Client: My target is a bacterial antibiotic biosynthesis monooxygenase: MTNVDVVEVTKFETRSGEEELFRRGMEAGLPILVRQEGYISHEFGTDLDQPLTYWLTVHWQTLQHHTEGFQKSADFQAFVANFRPYLTRPASLSHFSPE

The starting antibody Fv is: VH: EVQLVESGGGLVQPGGSLRLSCAASGFTFDDDFMHWVRQAPGKGLEWVASIWVSDGKQYYADSVKGRFTISADTSKNTAYLQMNSLRAEDTAVYYCARQPGYNIYTDYGEKFYWGQGTLVTVSS VL: DIQMTQSPSSLSASVGDRVTITCRASQDIYNFLAWYQQKPGKAPKLLIYSASTLQSGVPSRFSGSRSGTDFTLTISSLQPEDFATYYCQQYFGTPFTLTFGQGTKVEIK

Where do they meet?

Consultant: Mostly along a helical stretch of the target, from Gln71 to Tyr86. Heavy-chain CDR1 and CDR2 sit around target Lys72 and Gln77, while heavy-chain CDR3 covers Phe76, Val80 and Arg84 and reaches Ala91 and Leu93. The light chain meets target Ala74, Ala81, Pro85 and Tyr86. Numbering is sequential along each chain, not by an antibody scheme. All structures and binding effects here are computed, with no experimental test.

Client: What does heavy-chain G101A do? The glycine just grazes target Gln77.

Consultant: That design is predicted to bind much more weakly than the start. It has no reliable modeled placement, so contacts cannot explain why. Glycine may allow a CDR3 shape that alanine disfavors.

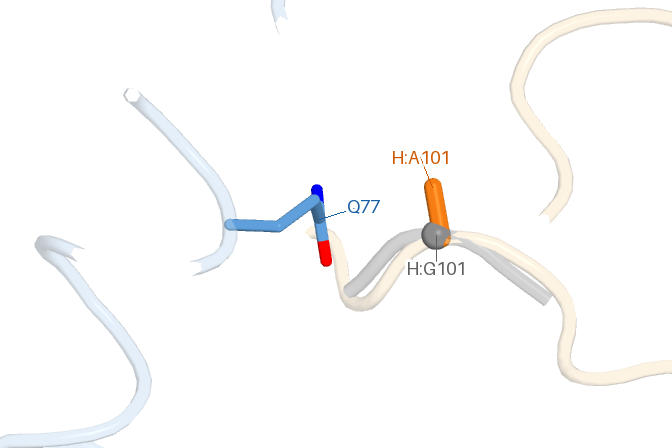
Heavy-chain G101A beside target Gln77, with the old side chain in gray, the new in orange and target residues in blue. Each close-up shows one of several predicted models, with close polar atoms joined by dashes; some don't hold up in repeat predictions, and the text doesn't count them.

Client: And heavy-chain Y102G? The tyrosine lies against target Val80 and Arg84, and its backbone hydrogen-bonds to Gln77.

Consultant: Predicted binding is far weaker than for the start, and the antibody's position becomes uncertain. Glycine removes the ring and loosens the backbone, and either could be costly.

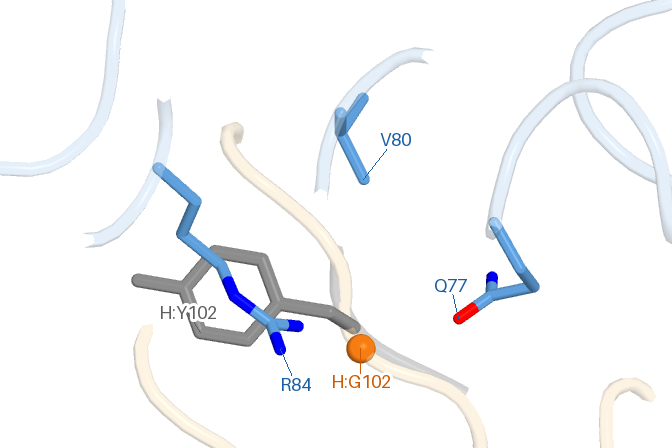
Heavy-chain Y102G with target Gln77, Val80 and Arg84.

Client: Heavy-chain Asp55 brushes target Ser73 and Ala74. What about D55E?

Consultant: This too is predicted to bind much more weakly than the start, with no dependable structure. The charge is unchanged, so the extra length may fit poorly here.

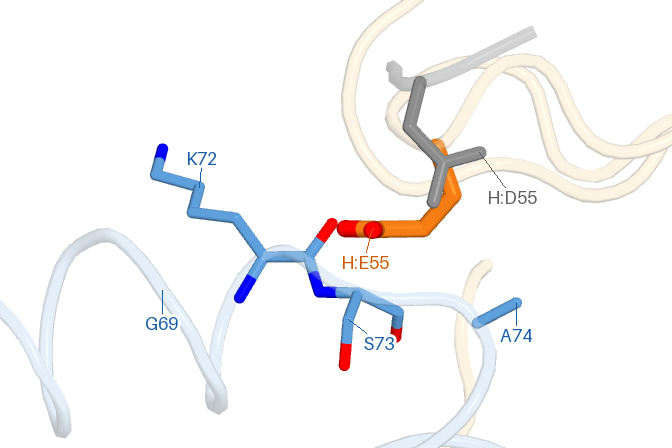
Heavy-chain D55E, overlaid on the earlier pose, near target Ser73 and Ala74.

Client: Next door, heavy-chain Ser54 lightly contacts target Lys72. How does S54W fare?

Consultant: The prediction is much weaker binding, so the start remains the best design so far. No trustworthy placement emerges, though tryptophan may simply be too bulky for this CDR2 position.

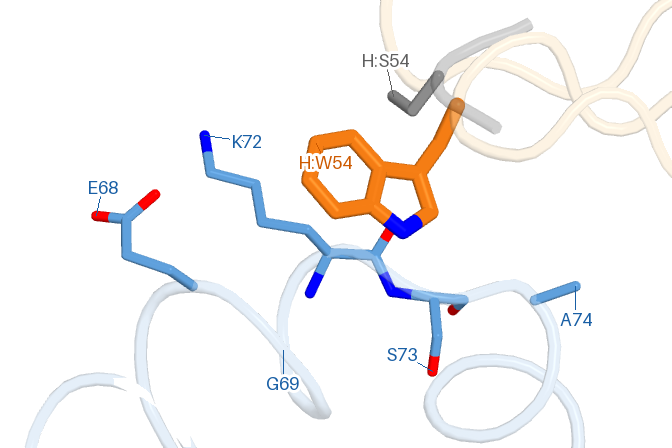
Heavy-chain S54W, overlaid on the earlier pose, near target Glu68, Gly69 and Lys72.

Client: Light-chain Phe32 rests against target Ala81 and Pro85. What happens with F32Y?

Consultant: It is predicted to bind much more tightly and becomes the best design so far. Tyrosine keeps both contacts, touches target Arg84 and hydrogen-bonds to the Ala81 backbone. Elsewhere, light-chain Tyr30 reaches target Asn82, and heavy-chain Tyr105 now hydrogen-bonds to target Gln71. The likely benefit is a hydroxyl that finds a backbone partner without sacrificing the ring's fit.

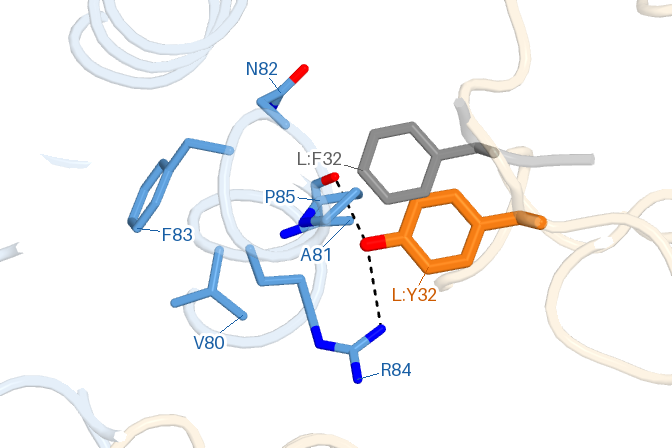
Light-chain F32Y with target Ala81, Arg84 and Pro85.

Client: With F32Y carried forward, what about heavy-chain T106S? The threonine only skims target Pro90.

Consultant: Predicted binding is about the same, and threonine stays. Serine skims that proline too, suggesting the methyl group contributes little.

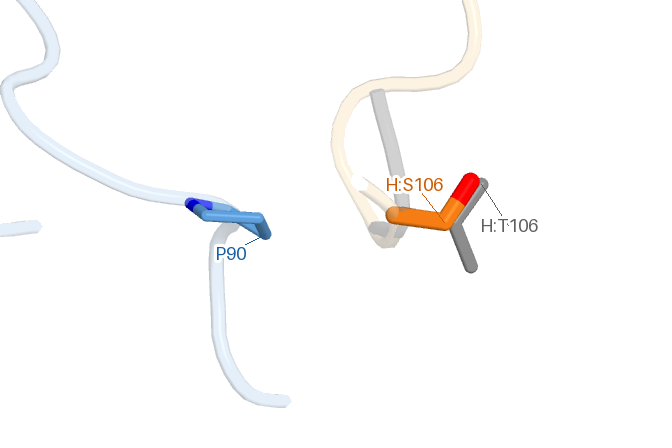
Heavy-chain T106S beside target Pro90.

Client: What about heavy-chain D55A and Y105R together? Asp55 now touches target Ser73 and hydrogen-bonds to the Ala74 backbone. Tyr105 bonds to target Gln71 and lies against Phe76, Ala91 and Leu93.

Consultant: The pair is predicted to bind far more weakly than the best design so far, and its contacts cannot be assigned reliably. Alanine lacks aspartate's hydrogen-bonding group, and arginine brings charge to a mostly nonpolar patch. Either or both could be responsible.

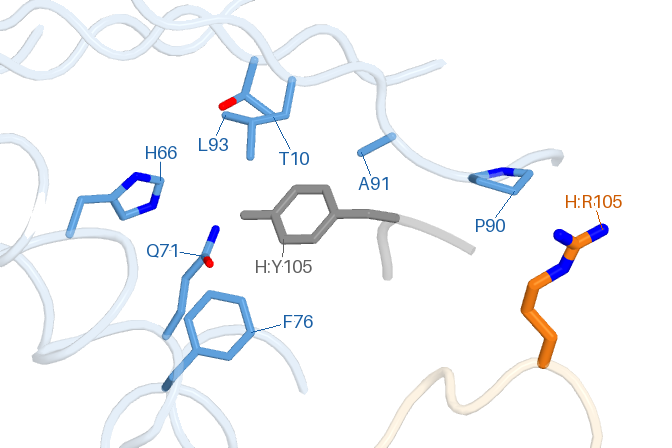
Heavy-chain Y105R, overlaid on the earlier pose, with target Gln71, Phe76, Ala91 and Leu93.

Client: Light-chain Tyr30 contacts target Asn82, Pro85 and Tyr86. What does Y30P do?

Consultant: It leaves predicted binding essentially unchanged and is not kept. Proline touches only target Pro85, and heavy-chain Tyr105 loses its hydrogen bond to target Gln71. Those lost contacts may be worth little, or proline's rigidity may compensate.

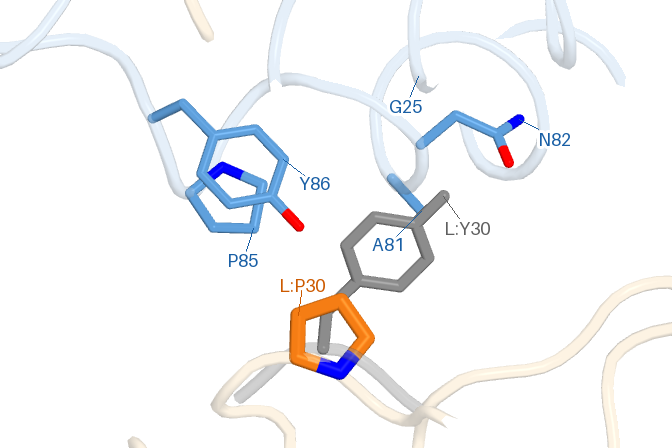
Light-chain Y30P with target Asn82, Pro85 and Tyr86.

Client: And heavy-chain Y102E? The tyrosine now lies against target Gln77, Val80, Ala81 and Arg84, with its backbone bonded to Gln77.

Consultant: Much weaker binding is predicted. Glutamate keeps the backbone bond and forms a salt bridge with target Arg84, but the ring's contacts disappear, and heavy-chain Glu110 loses its own bridge to that arginine. Together with Y102G, this suggests the ring's broad surface matters, and a new charge pair does not replace it.

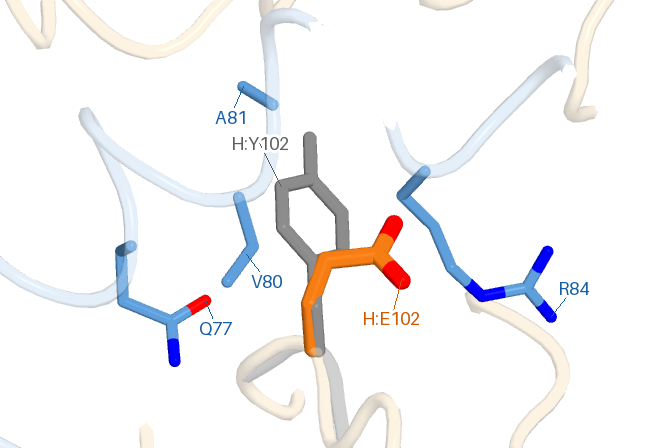
Heavy-chain Y102E with target Gln77, Val80, Ala81 and Arg84.

Client: How about heavy-chain F33W with E110D? Phe33 touches target Gln77, and Glu110 has that salt bridge to target Arg84.

Consultant: This design is predicted to bind more tightly, and both substitutions carry forward. Trp33 rests on target Ala74 instead, Asp110 keeps the bridge, and light-chain Phe96 loses contact with target Ala78. A larger ring may fit the helix better, or a shorter acid may hold the bridge with less motion, but neither can be credited alone.

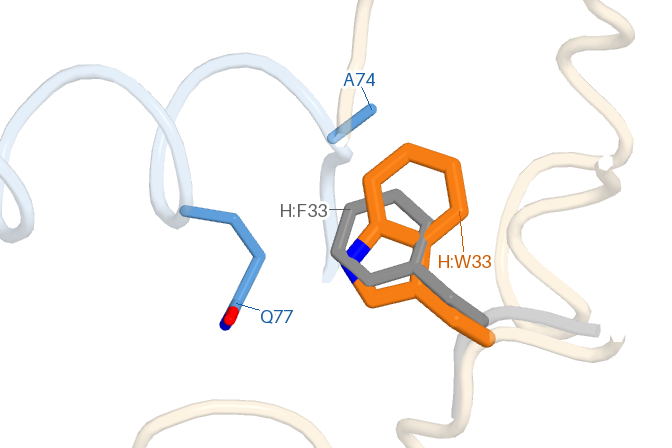
Heavy-chain F33W with target Ala74 and Gln77.

Client: Light-chain Gln55 makes no consistent contact with the target. What comes of Q55E?

Consultant: It is predicted to bind about as tightly as the best design so far, which stays in place. Glutamate also finds no lasting partner, probably being too distant. Heavy-chain Tyr108 loses contacts with target Arg84 and Arg89, at no evident cost.

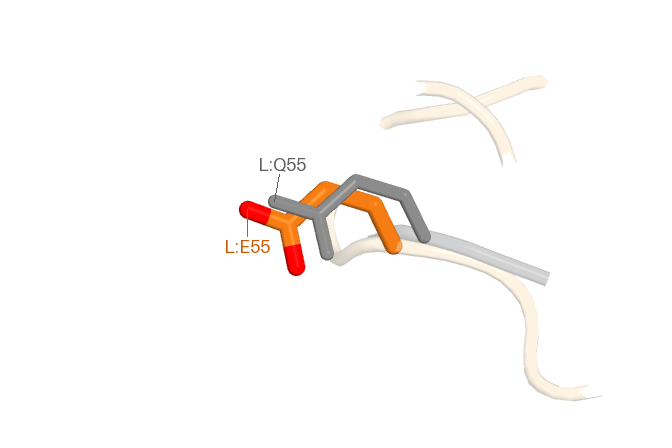
Light-chain Q55E, with no target residue near enough to draw.

Client: What does heavy-chain G101A do in this newer background? The glycine still grazes target Gln77.

Consultant: The design is predicted to bind more weakly, so glycine stays. Alanine makes the same faint contact, but its surroundings shift. Heavy-chain Trp52 and Ser54 gain contacts with target Lys72, while heavy-chain Ile104 leaves target Phe83, and a backbone bond to target Arg84 passes from heavy-chain Tyr108 to Asn103. Both G101A results would fit an effect on loop shape.

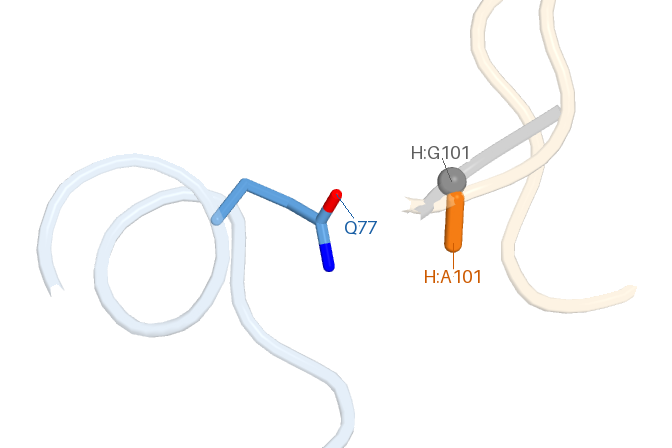
Heavy-chain G101A next to target Gln77.

Client: And heavy-chain Y108L? The tyrosine lies along target Thr88, Arg89 and Pro90 and hydrogen-bonds to the Thr88 backbone, while its own backbone bonds to Arg84.

Consultant: Tighter binding is predicted, making this the best design so far. Leucine keeps the bond to target Arg84 and the contacts with Arg89 and Pro90, trading Thr88 for Leu87. A compact nonpolar side chain may suit this target loop well enough to outweigh the lost hydrogen bond.

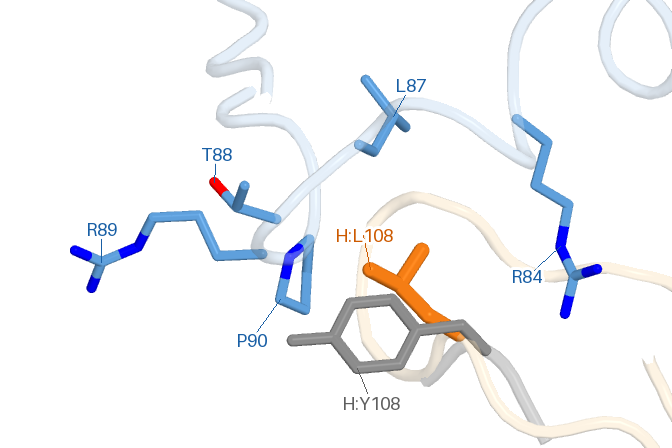
Heavy-chain Y108L with target Arg84 and Leu87 through Pro90.

Client: What about heavy-chain Y105E with T106K? Tyr105 contacts target Gln71, Phe76, Ala91 and Leu93, and Thr106 skims Pro90.

Consultant: Together they are predicted to bind much more weakly, and neither is kept. Glu105 retains only target Leu93, Lys106 hardly reaches Pro90, and heavy-chain Ile104 loses target Val80 and Arg84. Light-chain Tyr32 gains a bond to target Arg84, apparently not enough. Stripping the ring from a nonpolar patch is a plausible cause, though the lysine may contribute.

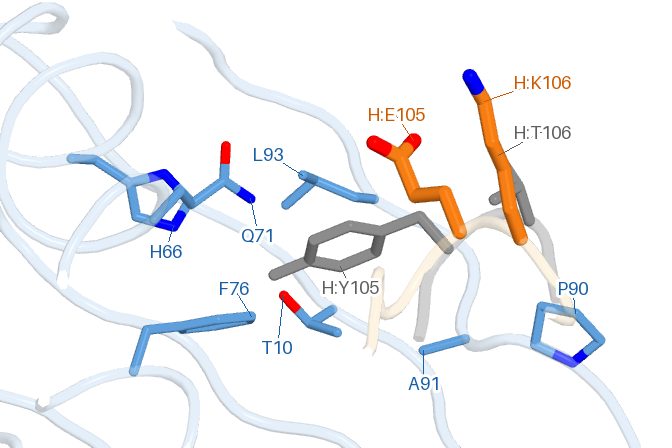
Heavy-chain Y105E and T106K with target Gln71, Phe76, Pro90, Ala91 and Leu93.

Client: And light-chain Y32F? The tyrosine rests against target Ala81 and Pro85 and hydrogen-bonds to the Ala81 backbone.

Consultant: The reversal is predicted to bind far more weakly. Phenylalanine keeps both ring contacts but lacks the hydrogen bond, and light-chain Tyr30 loses target Asn82. With large effects in both directions, the hydroxyl looks important.

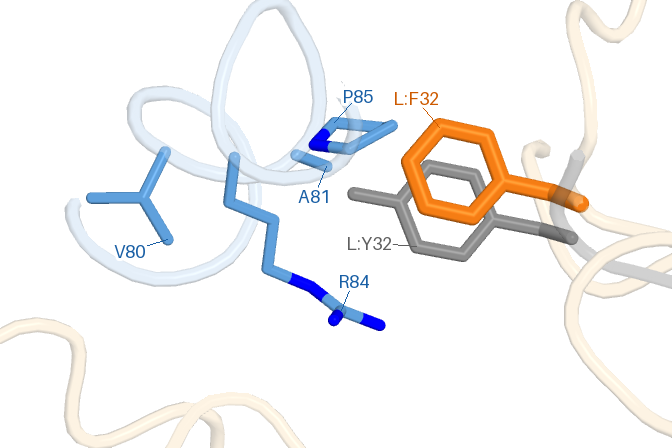
Light-chain Y32F with target Ala81 and Pro85.

Client: Which design is best overall?

Consultant: The one combining light-chain F32Y with heavy-chain F33W, E110D and Y108L. It is predicted to bind much more tightly than the start, with a confidently modeled interface.

Its sequence is: VH: EVQLVESGGGLVQPGGSLRLSCAASGFTFDDDWMHWVRQAPGKGLEWVASIWVSDGKQYYADSVKGRFTISADTSKNTAYLQMNSLRAEDTAVYYCARQPGYNIYTDLGDKFYWGQGTLVTVSS VL: DIQMTQSPSSLSASVGDRVTITCRASQDIYNYLAWYQQKPGKAPKLLIYSASTLQSGVPSRFSGSRSGTDFTLTISSLQPEDFATYYCQQYFGTPFTLTFGQGTKVEIK

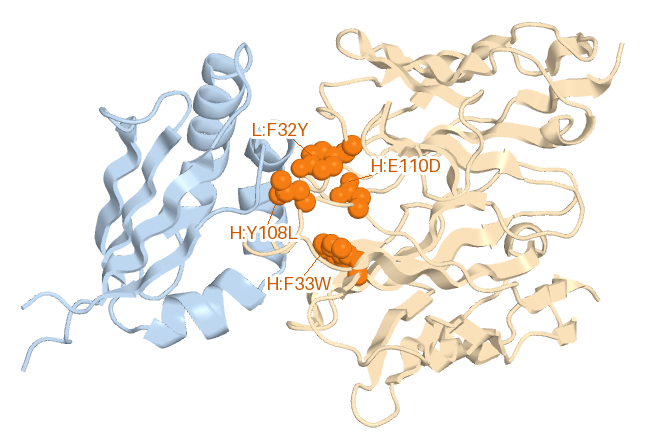
The whole final complex, with the target pale blue, the antibody pale orange and side chains that differ from the start as orange spheres.

Client: So what does this target want from a binder?

Consultant: The predictions favor a heavy-chain CDR3 that covers nonpolar surface: Tyr102 on target Val80 and Arg84, Tyr105 on target Phe76, Ala91 and Leu93, and Leu108 along target Leu87, Arg89 and Pro90. Heavy-chain Ile104 also lies on this surface and bonds to the backbone of target Ala91, though no substitution probes it. At light-chain position 32, they strongly favor tyrosine, whose hydroxyl can reach the backbone of target Ala81.

Around that core, the modeled interface pairs heavy-chain Asp30 and Asp31 with target Lys72, and heavy-chain Asp110 with target Arg84. The preference for Asp110 is established only together with heavy-chain Trp33. Heavy-chain Trp52 and Asp55 bond to the target backbone at Lys72 and Ala74.

In the heavy chain, the predictions argue against alanine at Gly101, great bulk at Ser54, a longer acid at Asp55 and removing the Tyr102 ring. Charge at Tyr105 also looks unfavorable, though that evidence comes from paired substitutions. Heavy-chain position 106 and light-chain positions 30 and 55 tolerate the single substitutions tried, with no predicted gain.